# Fitting a nanobody to a helical face of CutA

A site that mixes small hydrophobic side chains, exposed backbone and charges of both signs asks a binder to do several kinds of chemistry at once. It must pack closely while leaving each polar group either a partner or access to water. Here that site lies on the divalent cation tolerance protein CutA from an unclassified Pseudonocardia, and the binder is a nanobody. Every structure and binding effect described below is a computational prediction, not a measurement.

Target sequence: MTLWEVSTATPTESDARALARSAVQAGLAAGAQVEGPVGSVFVHQGEYGEGQEWRVSLMTSEARRVALQGHLVECHVWENPQVTWRELGASDGCADWVERVTRAD

Starting nanobody: EVQLVESGGGLVQAGGSLRLFCAASGFTVSDSAMAWLRQAPGKRREWVALILDSGKKSYADSVKDRFTISRDNAKNTVSLQMNSLKPEDTAIYFCARYEDVDDDLWGQGTQVTVSS

Predicted complex (target, then binder):
């Protein structure tokens, strides 16, 4: 059983909450955490930049990972948002919970 | 006081259309992310559509290309145009404000029933 953390970042807390809530309420993630503000440093179109962002971290199953990634891109305020993912180890109860909540109907 | 009131539900034949309305009071809809959700009997409430404060719209895969979320800032309302309705769309539809973690505002819902 493979579990995933899928992550993105947004320019405002309101945008982060919208992504978190819509993803969970779509059954694409079992849970989400919004954290921020965080400092952001980057290069965009050849220019160094800094700012503040809010991170969204979402826990999901292998079955829904690709759909969740698509949801985040589709619903994001930015046209080309950063969406990253990594595999998670989880306790048995956590793994069962994630699989149950994200099971397609 | 902050309130959301849904209206426009009813009985419609498969292939038909309905337009739902959500009237907001106590806050400005354009300042918040607004969503439509639905709940069929025995199922959990599921997200249907989202409009961000920026105006960007997004939809669940099951309703994409059939439903359109809109807002009318002058009337302080959000609406959901539902076309090509299917029996699977039968549910109570709720308007919601996604303001913050502790302030999850919901309306009472409006019933949509799609007959085959």

Residues are numbered sequentially along each chain, without an antibody numbering scheme. At the start, the binder's framework residue Trp47 lies against target Ser22, Gln25, Ala26, His71 and Cys75. The binder's CDR2 loop meets target Ala18 and the stretch from Glu74 to Val77, while CDR3 faces the helix carrying target Arg21. Each variant is made from, and compared with, the best design so far, called the baseline.

## CDR2 and its neighbouring loops

Mutating binder Leu50 to Pro makes the design rank far lower. The CDR2 leucine rests against target Ala18, whereas the variant has no reliable docked position. Proline shortens the side chain and removes a backbone NH, so it may disturb both the packing and the strand beneath it.

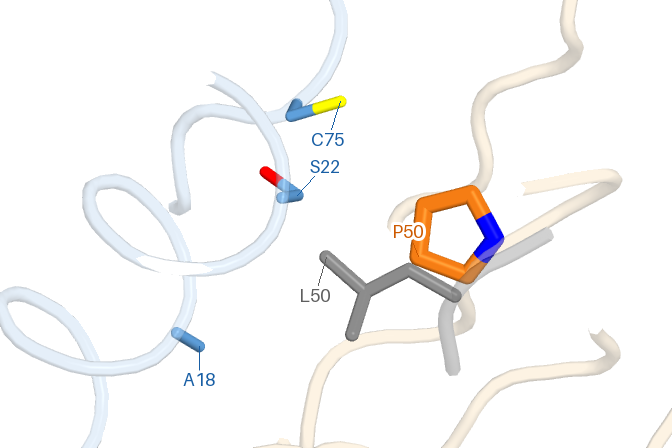
Binder Leu50 to Pro, with the old side chain gray, the new one orange, and target Ala18, Ser22 and Cys75 blue. Here and below, any dashes link polar atoms that lie close in one sampled model; the discussion ignores those that don't recur across predictions.

Binder Lys56 to Asn, also in CDR2, is predicted to weaken binding greatly. The lysine hydrogen-bonds to the backbone of target Glu74 and His76 and lies along His76. With asparagine, the complex cannot be modelled with confidence, plausibly because the short amide cannot reach the carbonyls that lysine's amine does.

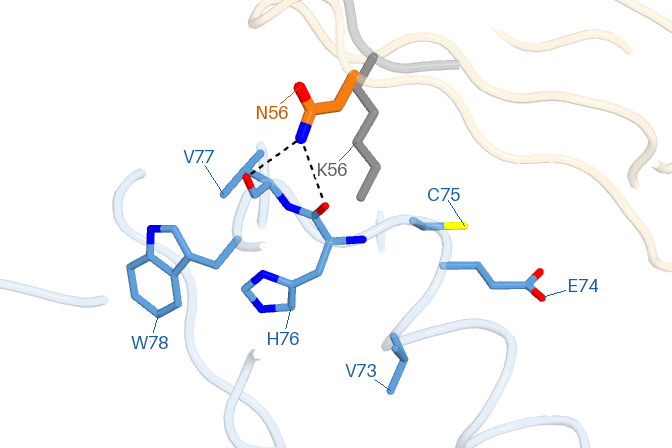
Binder Lys56 to Asn beside the target stretch from Val73 to Trp78.

A variant combining binder Ala33 to His in CDR1 with Ser54 to Leu in CDR2 ranks far lower. Ala33 only grazes target Ser14 and Ala18, and Ser54 only grazes target Val77. The larger replacements yield no dependable complex. Crowding is possible, but neither mutation can be singled out.

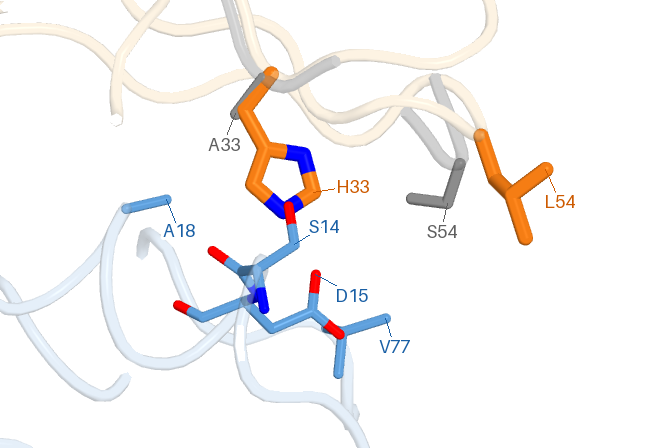
Binder Ala33 to His and Ser54 to Leu, laid onto the baseline pose near target Ser14, Asp15, Ala18 and Val77.

In CDR3, binder Tyr98 to Phe together with Asp100 to Glu is expected to hurt badly. Tyr98 contacts target Ala18, Arg21, Ser22 and Gln25 and hydrogen-bonds to Gln25, while the backbone of Asp100 bonds to Arg21. The variant, which lacks the tyrosine hydroxyl and has a longer acid, finds no convincing placement. Either mutation could be responsible.

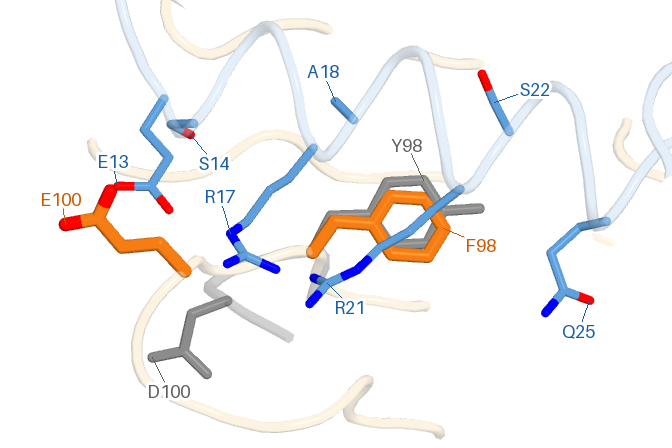
Binder Tyr98 to Phe and Asp100 to Glu near target Glu13, Arg17, Arg21 and Gln25.

With binder Asp53 to Tyr and Ser58 to Arg, both in CDR2, the modelled interface deteriorates sharply. Asp53 sits near the like charge of target Asp15, and Ser58 fits against target Glu74 and Cys75. Removing a repulsion sounds useful, yet the variant cannot be docked reliably. One or both bulky replacements may lack room.

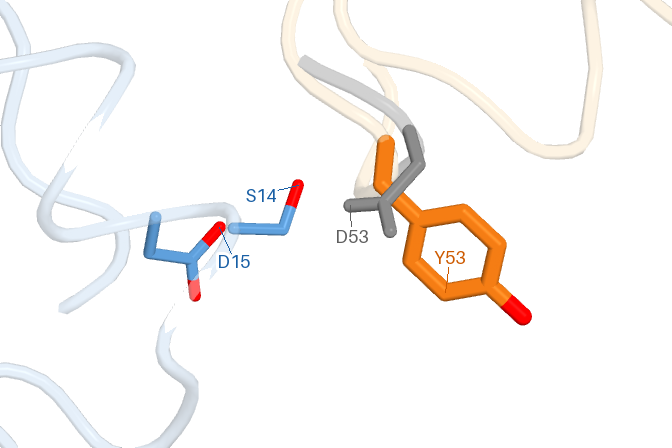
Binder Asp53 to Tyr, laid onto the baseline pose beside target Ser14 and Asp15.

## CDR3 along the arginine-bearing helix

Binder Asp100 to Glu alone leaves the ranking about the same, so the starting design remains the baseline. The residue's backbone hydrogen bond moves from target Arg21 to Arg17, and its carboxylate approaches the like charge of target Glu13. This apparently even trade suggests that the earlier double mutant suffers from Phe98, alone or in combination.

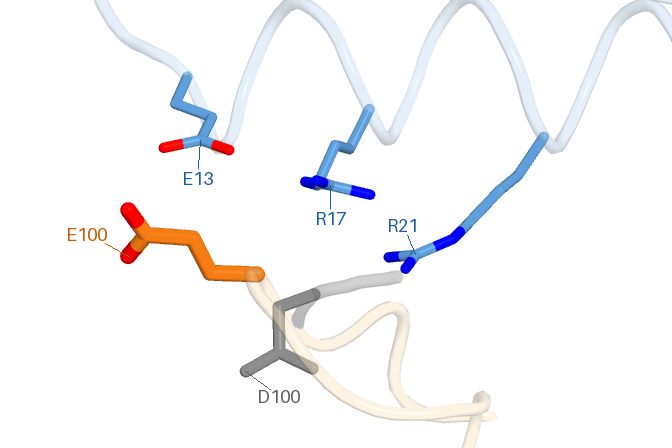
Binder Asp100 to Glu among target Glu13, Arg17 and Arg21.

Binder Asp104 to Ile is predicted to strengthen binding greatly, and this variant becomes the baseline. The aspartate has no lasting contact with the target, whereas isoleucine packs against target Arg21. An acid might seem the natural partner for arginine, but arginine also offers a hydrocarbon stem and a flat guanidinium face. Covering some of that surface probably explains the gain.

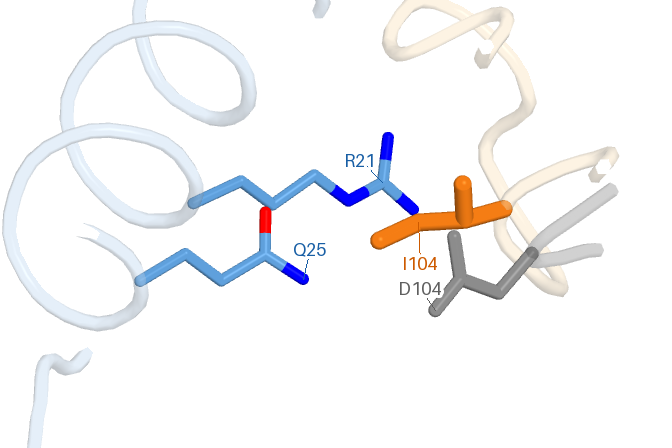
Binder Asp104 to Ile beside target Arg21 and Gln25.

## Position 50 and the length of CDR3

Changing binder Leu50 to Asn makes no appreciable difference to the ranking and is not kept. In this baseline the leucine only brushes target Ser22 and Cys75, and asparagine brushes Ser22 alone. Elsewhere, binder Ser58, Tyr98 and Asp102 gain hydrogen bonds, while Tyr98 loses its contact with target Ala18. A polar side chain of roughly leucine's size seems tolerable here.

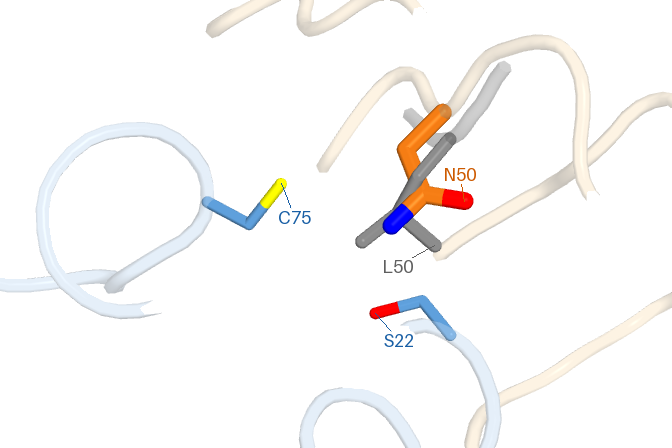
Binder Leu50 to Asn near target Ser22 and Cys75.

The modelled interface improves with binder Val101 to Ser and Asp103 to Glu, and both mutations are carried forward. The valine leans on target Arg17 and hydrogen-bonds to it through the backbone; serine gives up that packing, but its backbone bonds to both Arg17 and Arg21. Position 103 scarcely reaches Arg21 either way. Binder Glu99 also gains a backbone bond to Arg21, as Tyr98 and Asp100 lose theirs. The loop appears to resettle around the arginines, though the credit cannot be divided between the mutations.

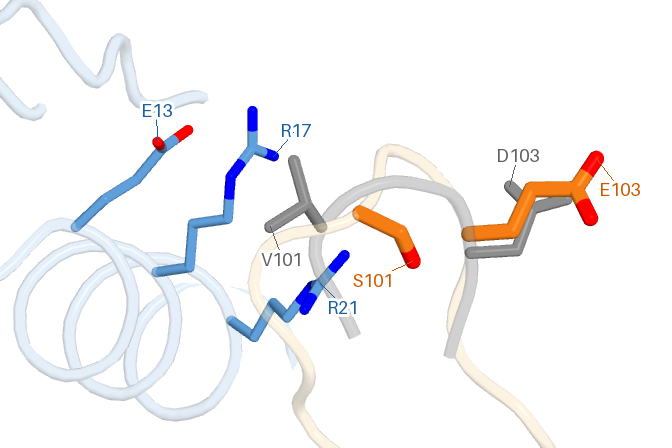
Binder Val101 to Ser and Asp103 to Glu facing target Glu13, Arg17 and Arg21.

Shortening binder Glu99 to Asp gives a variant that ranks higher and becomes the new baseline. Both residues hydrogen-bond to target Arg21 through their backbone, and the only change noted elsewhere is that binder Tyr98 stops packing against target Gln25. The contacts do not explain the improvement.

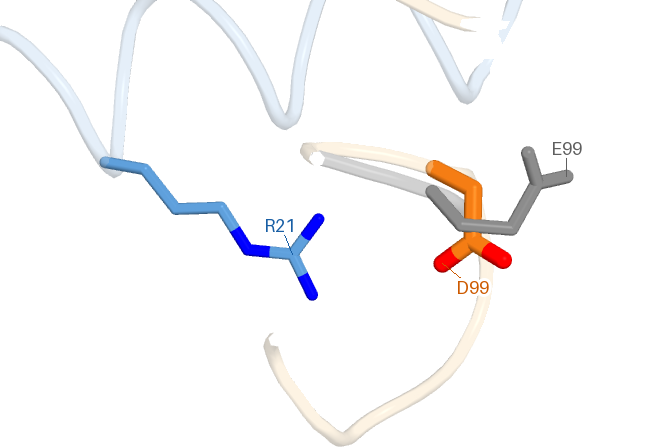
Binder Glu99 to Asp beside target Arg21.

Binder Ile104 to Pro is expected to hurt. Proline still lies against target Arg21, as isoleucine does, and binder Lys64 even gains a salt bridge to target Glu74. The cost is not evident from these contacts, although proline's ring may restrict the CDR3 backbone or cover the arginine less well.

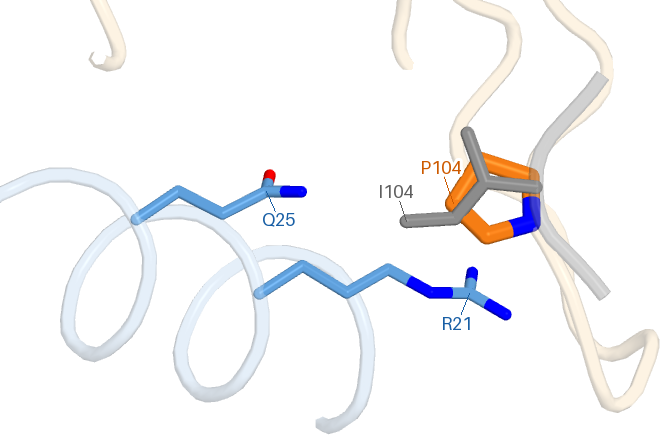
Binder Ile104 to Pro near target Arg21 and Gln25.

On its own, binder Tyr98 to Phe is predicted to weaken binding. The ring keeps its contacts with target Ala18, Arg21 and Ser22 and adds packing against Gln25, but it can no longer hydrogen-bond to that glutamine. Backbone bonds to Arg21 also shift along the loop. Since the residues differ only by a hydroxyl, that group appears to be worth more than the added packing.

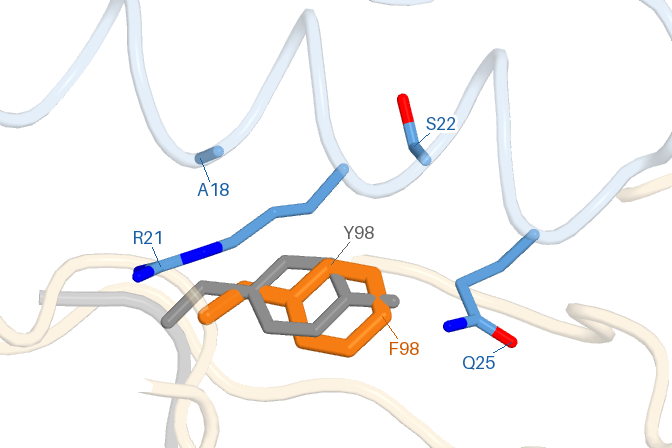
Binder Tyr98 to Phe against target Ala18, Arg21, Ser22 and Gln25.

## The surface around target Ala18 and Cys75

Trimming binder Leu50 to Ala makes the variant rank far lower. In the current baseline the leucine touches target Ala18, and with only a methyl group in its place, no trustworthy complex emerges. Given that asparagine is tolerated in an earlier baseline, lost volume is a likelier cause than lost hydrophobicity.

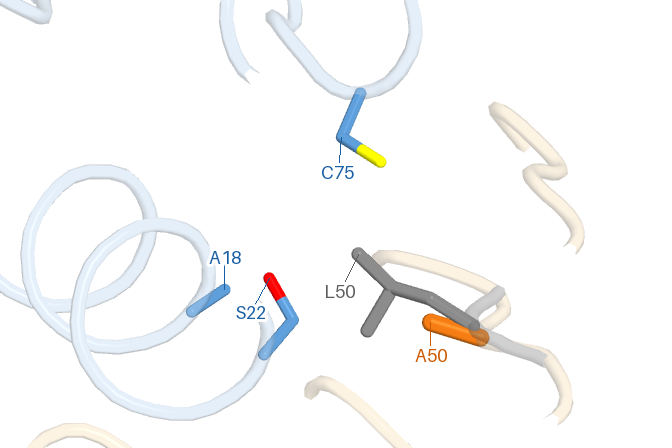
Binder Leu50 to Ala, laid onto the baseline pose near target Ala18, Ser22 and Cys75.

When binder Leu50 is mutated to Ser, the modelled interface deteriorates. Serine loses the contact with target Ala18 and finds no stable substitute, and binder Ser58 loses its hydrogen bond to the backbone of target Glu74. This again suggests that the position needs some bulk, though the contacts do not show why serine costs less than alanine.

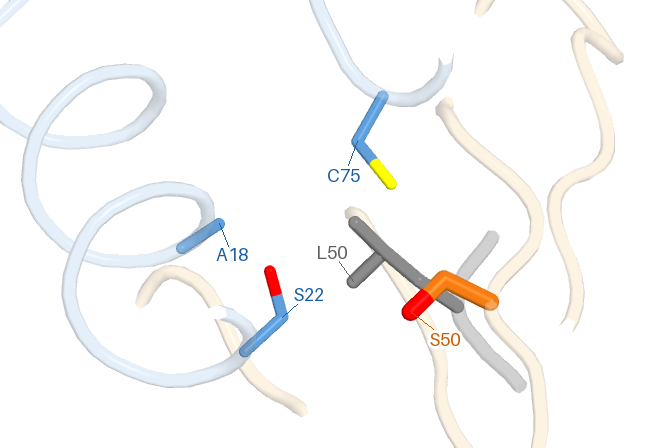
Binder Leu50 to Ser facing target Ala18, Ser22 and Cys75.

Binder Ser58 to Leu, paired with Glu103 to Asp, is predicted to weaken binding severely. Ser58 bonds to the backbone of target Glu74 and nestles against Cys75, while Glu103 hardly meets target Arg21. The variant's placement on the target is uncertain. Crowding by leucine is the more plausible cause, since earlier baselines accommodate Asp103, but this pair does not isolate it.

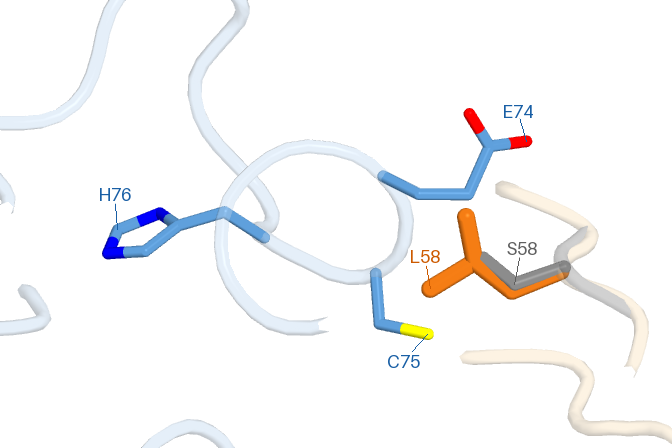
Binder Ser58 to Leu, laid onto the baseline pose beside target Glu74, Cys75 and His76.

The variant carrying binder Tyr98 to Asp ranks far lower. Tyrosine spreads over target Ala18, Arg21 and Ser22 and reaches Gln25 with a hydrogen bond, whereas aspartate gives no credible bound model. Even with an arginine nearby, a short carboxylate probably cannot replace the ring's surface, and it would be costly to bury.

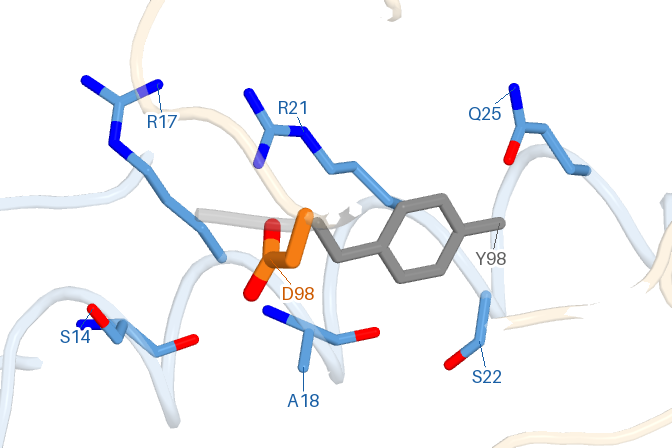
Binder Tyr98 to Asp near target Arg17, Ala18, Arg21, Ser22 and Gln25.

## The charged edges of the site

Binder Asp53 to Pro is expected to hurt. It removes the like-charge pairing with target Asp15, but proline makes no steady contact of its own. Its CDR2 neighbours also lose contacts: Leu50 with target Ala18, Lys56 its packing with target His76, and Ser58 its bond to target Glu74. A change in loop shape may outweigh any electrostatic relief.

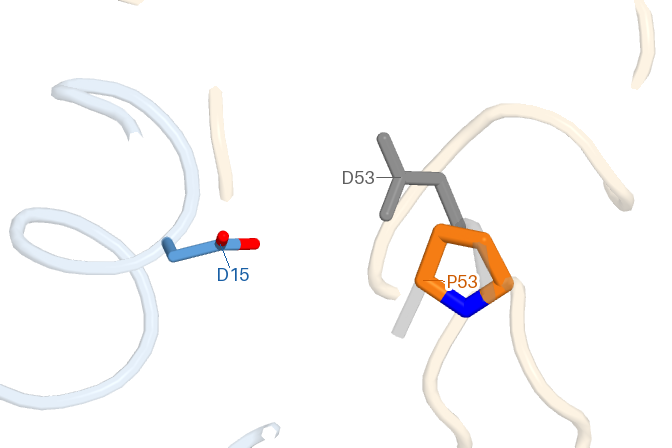
Binder Asp53 to Pro beside target Asp15.

With binder Ser58 to Ala, the ranking is essentially unchanged and the baseline stays. Alanine cannot make serine's hydrogen bond to the backbone of target Glu74, but it fits against both Glu74 and Cys75. Binder Lys56 loses some contacts, and Leu50 shifts from target Ala18 to Cys75. Small size may matter more at position 58 than the hydroxyl, consistent with the variants containing arginine or leucine there.

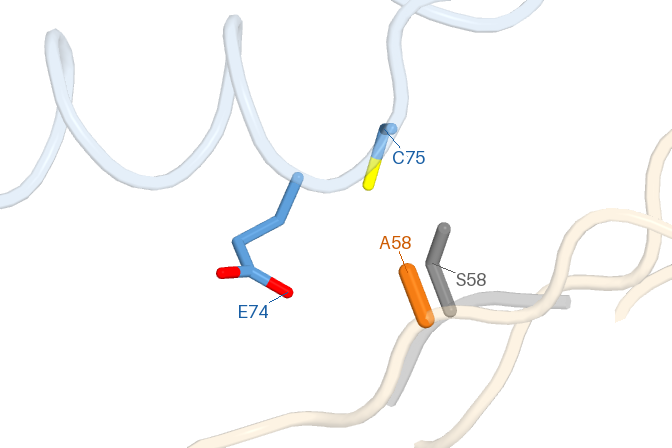
Binder Ser58 to Ala against target Glu74 and Cys75.

Combining binder Asp102 to Ser with Ile104 to Met produces a variant that ranks lower. Asp102 forms a salt bridge with target Arg17, whereas serine only skims Arg17 and Arg21, and binder Ser101 loses its backbone bond to Arg17 too. Methionine keeps isoleucine's contact with target Arg21 and extends to Gln25. The lost contacts with Arg17 are a reasonable explanation, but methionine may contribute.

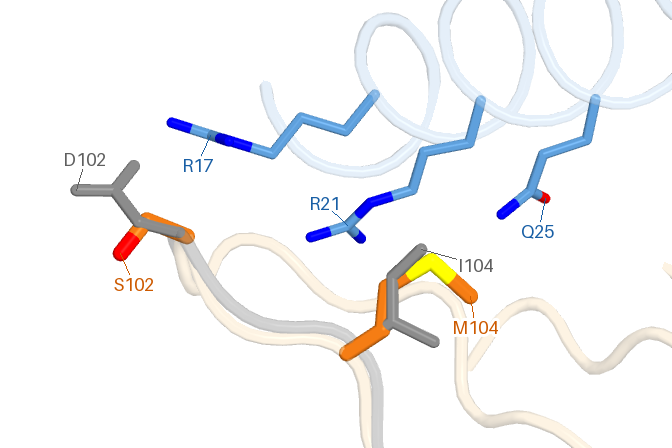
Binder Asp102 to Ser and Ile104 to Met near target Arg17, Arg21 and Gln25.

## The whole interface

The best design carries Glu99 to Asp, Val101 to Ser, Asp103 to Glu and Asp104 to Ile, all in the binder's CDR3. It ranks far higher than the start, and its interface is predicted with confidence.

Final nanobody: EVQLVESGGGLVQAGGSLRLFCAASGFTVSDSAMAWLRQAPGKRREWVALILDSGKKSYADSVKDRFTISRDNAKNTVSLQMNSLKPEDTAIYFCARYDDSDEILWGQGTQVTVSS

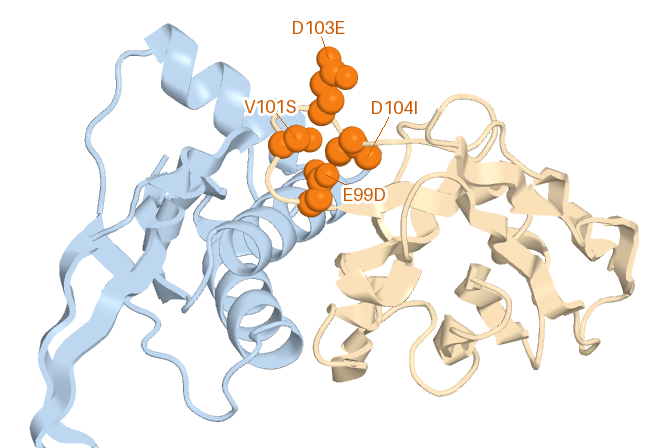
The final complex, with the target pale blue, the binder pale orange, and side chains that differ from the start as orange spheres.

Along the target's arginine-bearing helix, the predictions favor a binder that combines packing with polar contacts. Binder position 98 is best served by tyrosine, with its ring on the helix and its hydroxyl at target Gln25, and position 104 by isoleucine against target Arg21. The backbone of binder residues 99 to 101 engages target Arg17 and Arg21, with aspartate preferred to glutamate at 99, while Asp102 supplies a salt bridge to Arg17.

In the binder's CDR2, they favor a side chain of about leucine's size at 50, lysine's long reach at 56, and probably a small residue at 58. Framework Leu37, Arg44 and Trp47, along with Leu52 in CDR2, also carry contacts, though no variant tests them. The predictions argue against proline at 50, 53 or 104, against shrinking 50, 56 or 98, and against choosing a side chain by charge alone, since the largest predicted gain replaces an acid with a hydrophobic residue beside a target arginine.